Side-chain changes in a minibinder against a MarR family protein

The starting design is a helical minibinder of 67 residues, and the calculation finds no reliable way to seat it on its target, a MarR family protein from Eubacteriales. All structures here are predicted by computer, and all outcomes are calculated from their interfaces rather than measured.

Target sequence: MNDRFIRLSISLARLQKVIQRIKASGMSRIELKAGHTLVLCRLAAAPEGLRFSELTERCGLDPAMISRVLAELVRSGLVEKRAESGKYNALYLLTNAGHDRAARVGAVVADVERRADEGIDPDDLATFYKVLDQLTRNLEAVDADPAEAFEPLEIQ

Starting design: MRRLSPFEALQADVFFFGSPRAEELFERIKRASGGDKDEAARLFNEYEAGANIDEALERFLEEDPDE

Predicted complex (target, then binder):
């Protein structure tokens, strides 16, 4: 019995697990946790620096977590806190070491992207995403009207 | 060692964290650039340089009705 939806479900779960392992391995190479990497990327994107409230907004993490991450990045020499008039105007910027660490983040992503597409015809890849989008829409329609799929049949 | 550009930082954000807003922004910029990585980087860097974010993104979507 070949059930294409079941095979798709198994394949997607397997692929997602591989991707998660690649992310974990990349984080190990960078030697930073996820929250620290996120803050590092946000600061790399803003060379003029960001204030605490801007980091909270851009990262979408609770302020207590951002505060802990920033303190740890400052202690490790990856981020500097530049005081300005008033304590609420402090800017956070990457140090040279912070920029070097951020470049490692970019290198991991670039390496994965280059190698993930190896040997795949670009036209085949475009078709794959088109089909995946249609499958997603079909399954969203099933989710939106689940009554027939979830009604139990009475067993004799 | 070279510095990470704003667009490269967006790509890393999407890859590692995948927030829906970051993914939507990435897809909009990529679509507006016709899939050209250098053009996507240019458009996103204009976005980060102080453009009105919501207005600029809406214009990308509206200025491509014939395609």
């Amino acid at each position: 019995m070949n059930d294409r939806f079941i095979r798709l479900s198994i394949s997607l779960a397997r692929l997602q697990k591989v991707i998660q392992r690649i992310k974990a391995s990349g984080m190990s190479r960078i030697e930073l946790k996820a929250g620290h990497t996120l803050v590092l990327c946000r600061l790399a994107a803003a060379p003029e620096g960001l204030r605490f409230s801007e980091l909270t907004e851009r990262c979408g993490l609770d302020p207590a977590m951002i505060s802990r991450v920033l303190a740890e990045l400052v202690r490790s020499g990856l981020v500097e806190k530049r005081a300005e008039s008033g304590k609420y105007n402090a800017l956070y910027l990457l140090t040279n070491a912070g920029h070097d660490r951020a470049a490692r983040v970019g290198a991991v992503v670039a390496d994965v992207e280059r190698r993930a597409d190896e040997g795949i015809d670009p036209d085949d890849l475009a078709t794959f995403y088109k089909v995946l989008d249609q499958l997603t829409r079909n399954l969203e329609a099933v989710d939106a009207d689940p009554a027939e799929a979830f009604e139990p049949l009475e067993i004799q | 060692m070279r510095r990470l550009s704003p667009f490269e930082a967006l790509q890393a954000d999407v890859f590692f964290f995948g927030s829906p807003r970051a993914e939507e922004l990435f897809e909009r910029i990529k679509r507006a650039s016709g899939g050209d990585k250098d053009e996507a980087a240019r458009l996103f860097n204009e976005y980060e340089a102080g453009a009105n974010i919501d207005e600029a993104l809406e214009r990308f979507l509206e200025e491509d009705p014939d395609e």

Each mutant is made from, and compared with, the best design so far, called the baseline. Residues belong to the binder unless marked as the target's.

1. A12D with F15R ranks worse than the starting design. Two nonpolar side chains in helix 1 become charged, which may make the helix harder to bury, but neither design docks reliably enough to tell.

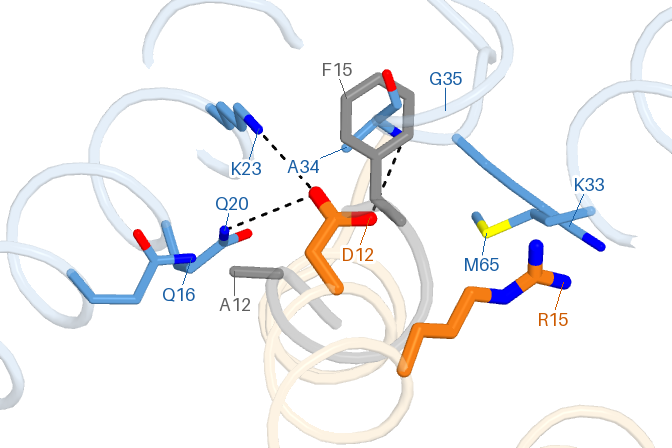
A12D and F15R near target Q20, K23 and K33, with the old binder overlaid on the new pose (old side chains gray, new ones orange, target residues blue). Only one of the repeated predictions is pictured each time, with dashes for its possible hydrogen bonds; the discussion ignores those that don't recur across predictions.

2. P6M with F16Y is predicted to weaken binding. Helix 1 trades a rigid proline for a flexible methionine and gains a hydroxyl on an aromatic ring. Placement stays uncertain, so contacts offer no explanation.

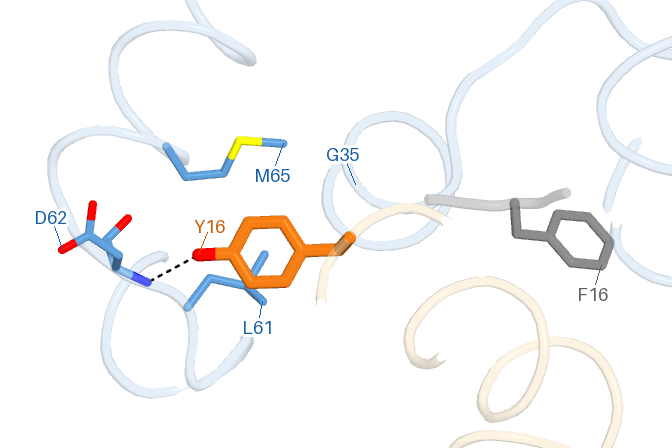
F16Y near target L61, D62 and M65, with the old binder overlaid on the new pose.

3. R3N with F16L is disfavored by the calculation. The opening loop loses a positive charge and helix 1 loses an aromatic ring, again without a settled position on the target.

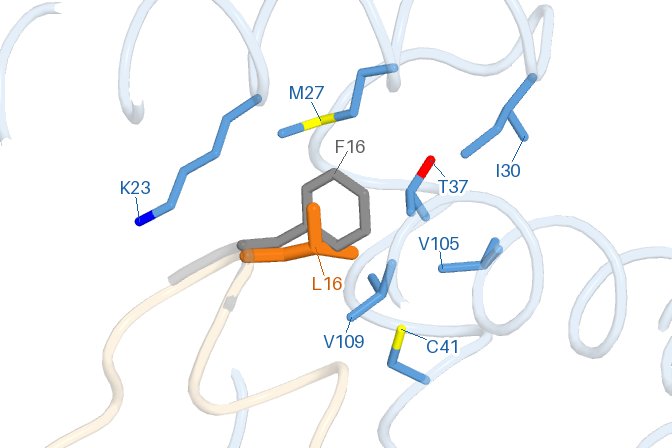
F16L among target M27, I30, V105 and V109.

4. Q11F with E48N ranks worse. An aromatic ring replaces an amide in helix 1, and an amide replaces an acid in helix 3. The docking is too uncertain to blame either.

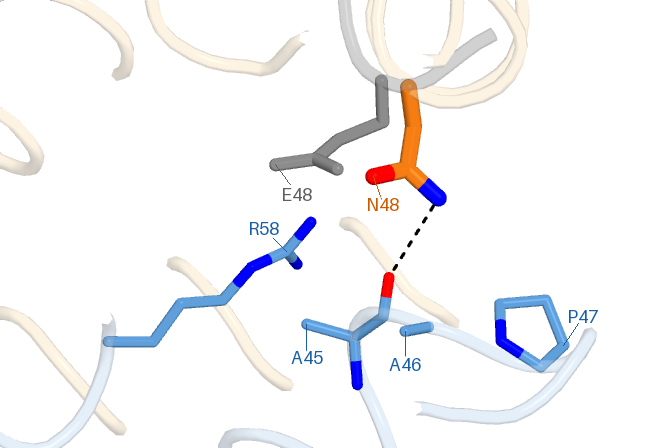
E48N near target A45, P47 and R58.

5. With L4Y and F15E, predicted binding is weaker. The opening loop gains a bulkier side chain and helix 1 swaps a ring for a negative charge, with no dependable contacts to interpret. The starting design remains the baseline.

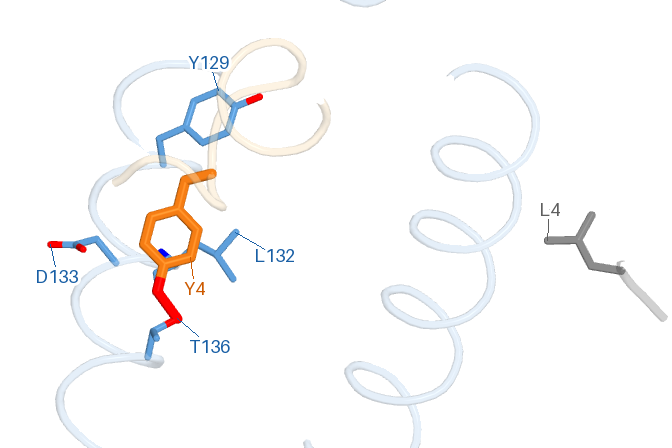
L4Y near target Y129, L132 and D133, with the old binder overlaid on the new pose.

6. E48T ranks far better and becomes the baseline. The binder now has a well-defined position, with helix 1 lying against the target's helices. T48, in helix 3, only grazes target R58, too little to explain the gain. Replacing a long, charged side chain with a compact one may remove an obstacle to this arrangement.

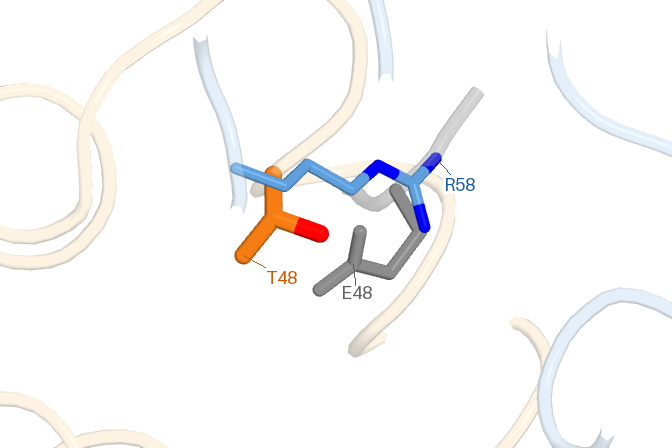
E48T beside target R58, with the old binder overlaid on the new pose.

7. P6M with E67W is predicted to weaken binding greatly. P6, in helix 1, rests against target A45 and P47, whereas methionine keeps only the A45 contact. N45 also loses its hydrogen bond to target R58. The terminal residue 67 makes no lasting contact in either form, which points to P6M without proving it responsible.

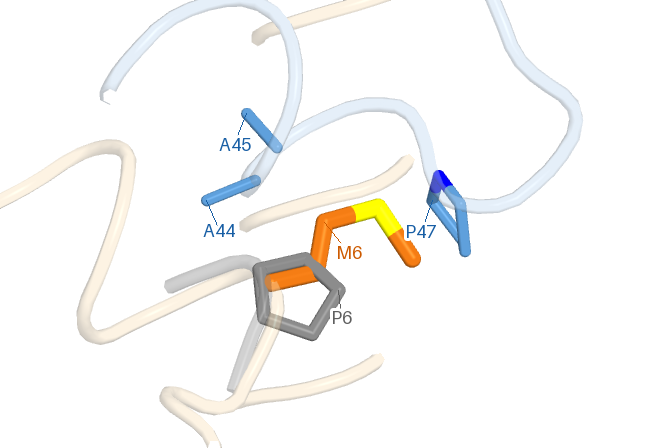
P6M beside target A44, A45 and P47.

8. R3H with F17V ranks far worse. In the baseline, R3 reaches from the opening loop to hydrogen-bond with target N96 and lean on target H99, while F17 in helix 1 covers target M27, A34, T37 and L38. With both shortened, the binder no longer docks reliably, and either substitution could be the cause.

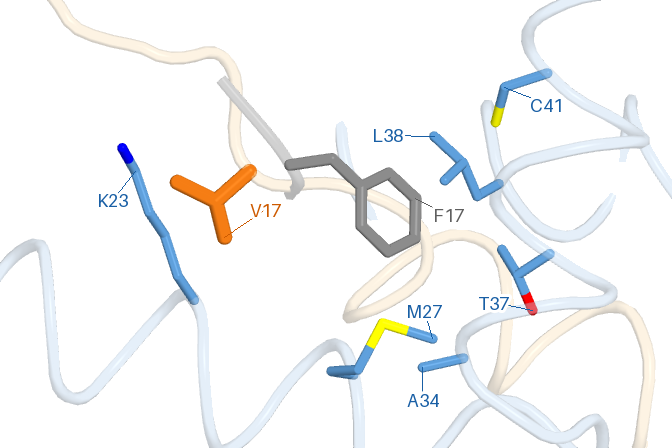
F17V near target M27, A34, T37 and L38, with the mutant overlaid on the baseline pose.

9. Q11K is strongly disfavored. Q11, in helix 1, only brushes target E113. A lysine might be expected to pair with that acid, yet the whole placement becomes uncertain. The light original contact does not explain this, and a nearby opposite charge evidently guarantees nothing.

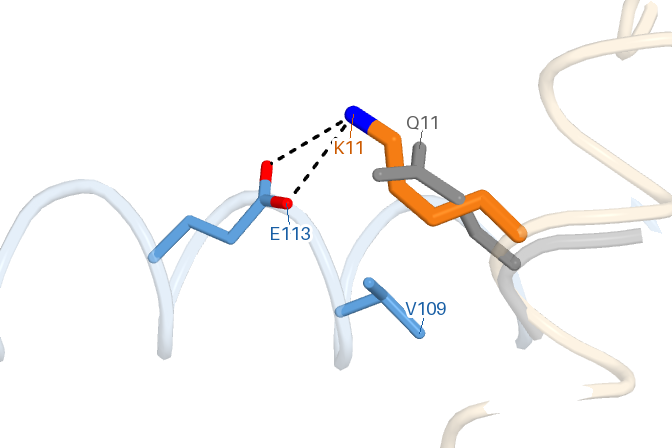
Q11K beside target V109 and E113.

10. Predicted binding is much weaker with R3P and D13A. Proline gives up the contacts with target N96 and H99. In helix 1, alanine still touches target C41 but cannot replace the salt bridge from D13 to target R42. The binder shifts, parting P6 from target P47, F15 from target V112 and N45 from the backbone of target A45. Both substitutions plausibly remove polar anchors.

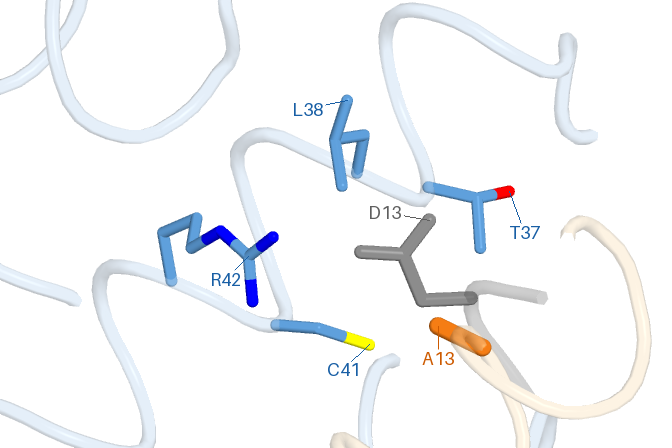
D13A beside target L38, C41 and R42.

11. F16N with F17G ranks far worse. F16 fills a largely hydrophobic patch that includes target M27, I30, V105, V108 and V109. Asparagine is small and polar for such a site, and glycine leaves nothing where the neighboring ring lay. The loss of nonpolar surface probably explains why the mutant has no settled position.

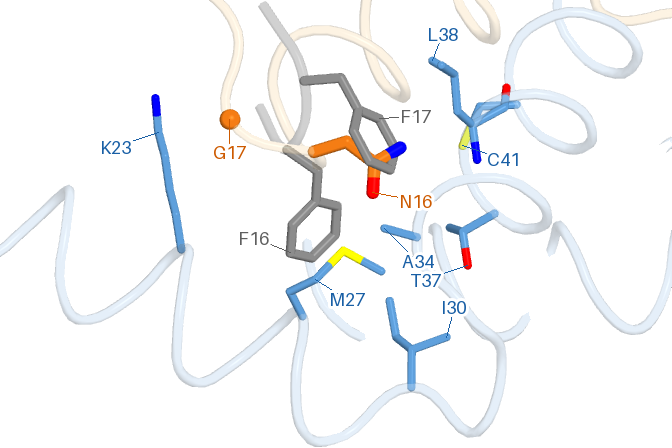
F16N and F17G near target M27, I30, T37 and L38, with the mutant overlaid on the baseline pose.

12. The calculation strongly disfavors F16D with F17V. The same two rings go, and reliable docking goes with them. Burying an aspartate among methionine, isoleucine and valine side chains should be costly, though its effect cannot be separated from that of F17V.

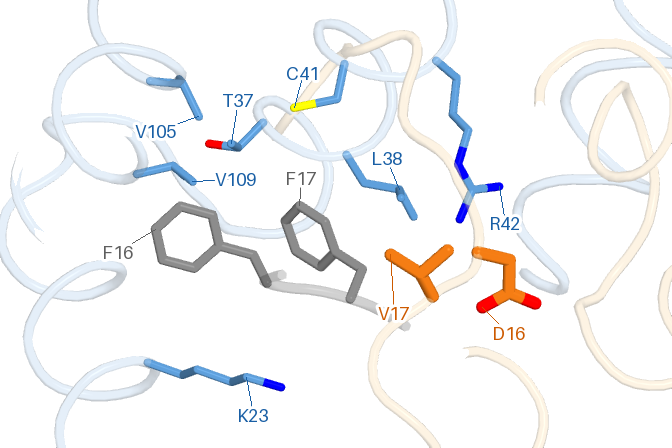
F16D and F17V near target T37, L38, V105 and V109, with the mutant overlaid on the baseline pose.

13. G50S is predicted to weaken binding sharply. In the loop after helix 3, glycine and serine alike just skim target E57, so the contacts do not account for the result. The loop may need a backbone shape that glycine adopts more easily.

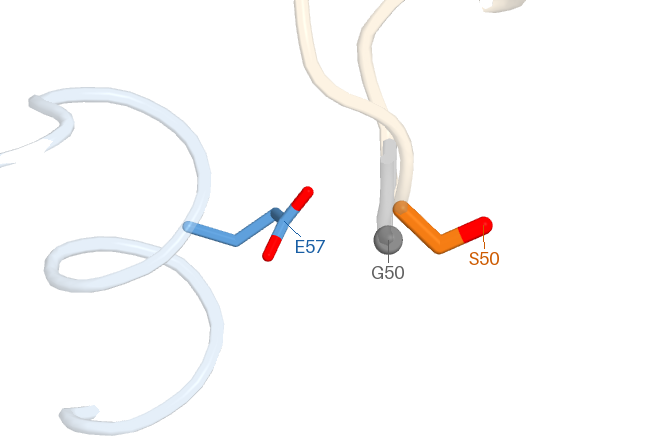
G50S beside target E57.

14. E23T ranks far worse. E23, in helix 2, forms a salt bridge with target K23, while the short, neutral threonine makes no lasting contact. The binder moves: S19 gains a hydrogen bond to target R42, but L4, L10 and D13 lose their packing against target A103, A45 and C41, respectively. The salt bridge appears to help hold the binder in register.

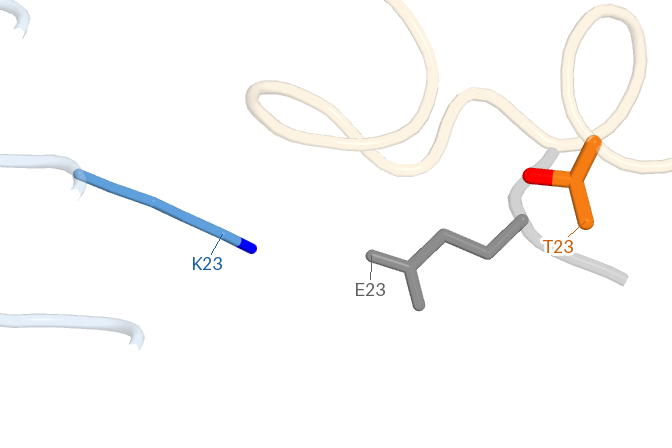
E23T beside target K23.

15. With R3K and F17Y, predicted binding is far weaker. Both substitutions are conservative, yet the placement becomes uncertain. Lysine keeps the charge but may not reproduce arginine's hydrogen bond to target N96, and tyrosine's hydroxyl may fit poorly near target M27 and L38. Their effects are not separated here.

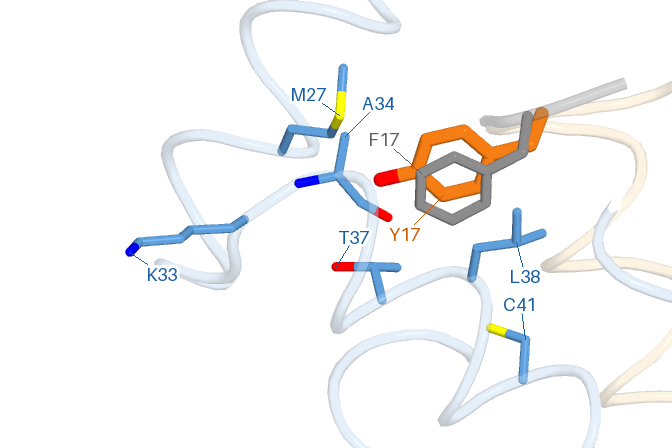
F17Y among target M27, A34, T37 and L38.

16. R3H alone is strongly disfavored. Histidine is shorter than arginine and mostly uncharged, so it probably cannot engage target N96 and H99 in the same way, and the binder loses its defined position. Since this substitution suffices for a large loss, mutant 8 says little about F17V.

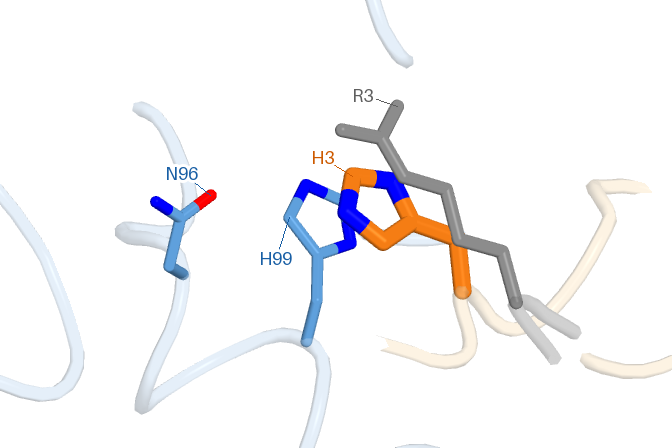
R3H beside target N96 and H99.

17. R3V ranks far worse. Valine still lies against target H99, and M1 comes into contact with target N96, but the hydrogen bonds from R3 to target N96 and from N45 to target R58 disappear. Nonpolar contact seems a poor substitute for arginine's long reach and polar tip.

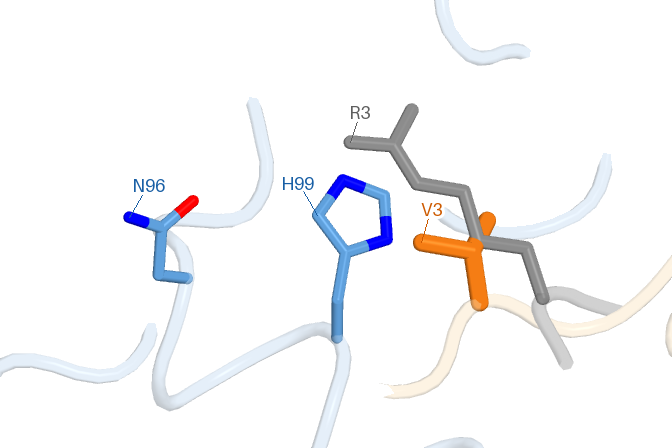
R3V beside target N96 and H99.

18. F17R with N52G is predicted to strengthen binding, and both join E48T in the baseline. R17 keeps the contact with target L38, leaves target M27, A34 and T37, and lies against target C59. It also hydrogen-bonds to the backbone of target R58 and C59 at the end of a helix, where exposed carbonyls generally suit arginine. These bonds may outweigh repulsion from nearby target R42. Elsewhere, R3 gains a hydrogen bond to target H99, L10 meets target R42 and F16 meets target T37, while D13 parts from target C41 and N45 loses its bond to target R58. Loop residue 52 has no lasting target contact before or after, but glycine could contribute through the loop's shape, so the credit belongs to the pair.

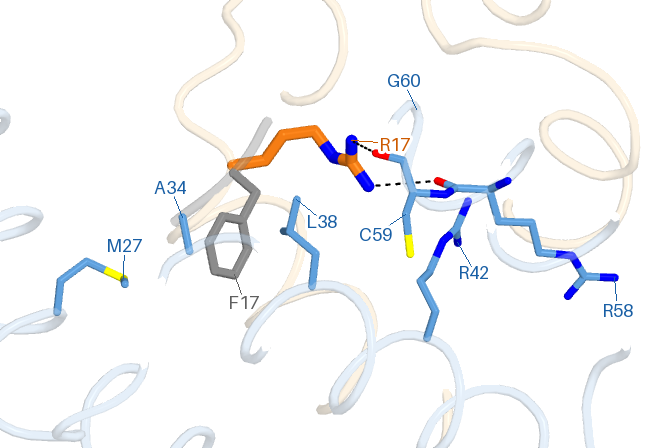
F17R among target L38, R42, R58 and C59.

19. F44R ranks far worse than this new baseline. F44, in helix 3, lies against target R42, a favorable pairing of an aromatic ring with a cationic side chain. Arginine would bring another positive charge to a site already close to R17, which may be why the mutant no longer docks reliably.

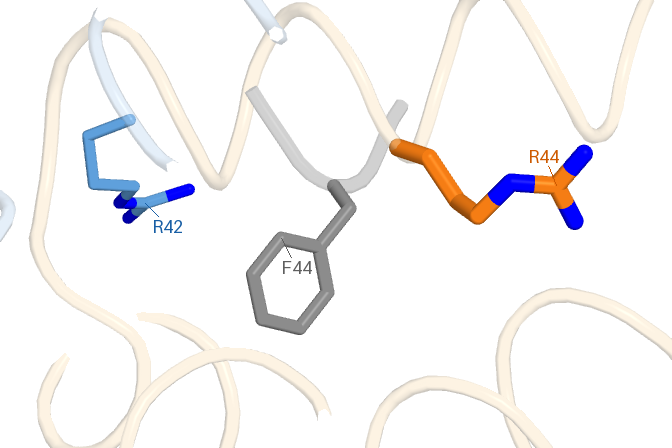
F44R beside target R42, with the mutant overlaid on the baseline pose.

The best design is mutant 18, which carries F17R, E48T and N52G. It ranks far better than the starting design, and its interface is predicted with confidence.

Final design: MRRLSPFEALQADVFFRGSPRAEELFERIKRASGGDKDEAARLFNEYTAGAGIDEALERFLEEDPDE

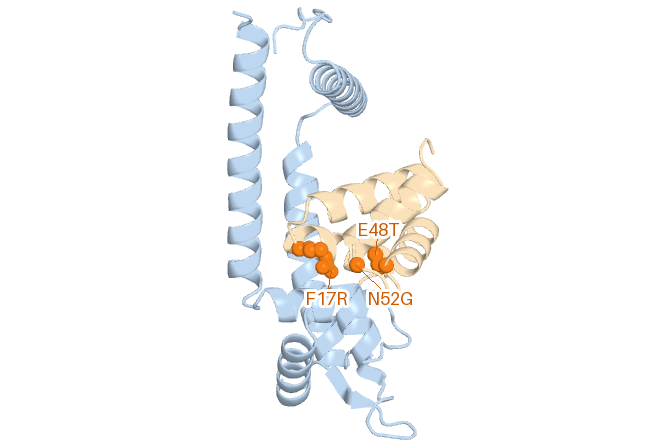
The final complex, with the target pale blue, the binder pale orange and the substituted positions F17R, E48T and N52G shown as orange spheres.

Against this target, the predictions favor a binder whose helix 1 supplies a hydrophobic center. F16 sits among target M27, I30, V105 and V109, F15 covers target V109 and V112, and P6, A9 and L10 gather around target A45. Large nonpolar side chains look appropriate at 15 and 16, although neither position is ever changed alone. At 17, an arginine reaching the backbone of target R58 and C59 is favored, at least together with glycine at 52.

Around that center, the predictions favor specific polar partners: arginine at 3 for target N96 and H99, glutamine at 11, which hydrogen-bonds to target E113 in the final design, and glutamate at 23 for target K23. Target R42 is a hub, met in the final design by an acid at 13, an aromatic ring at 44 and a hydrogen bond from threonine at 48. Glycine is preferred to serine at 50, where the backbone bonds to target E57. The calculation disfavors glutamate at 48, a positive charge at 11 or 44, shorter side chains at 3 or 23, and trading both rings at 16 and 17 for small or polar residues.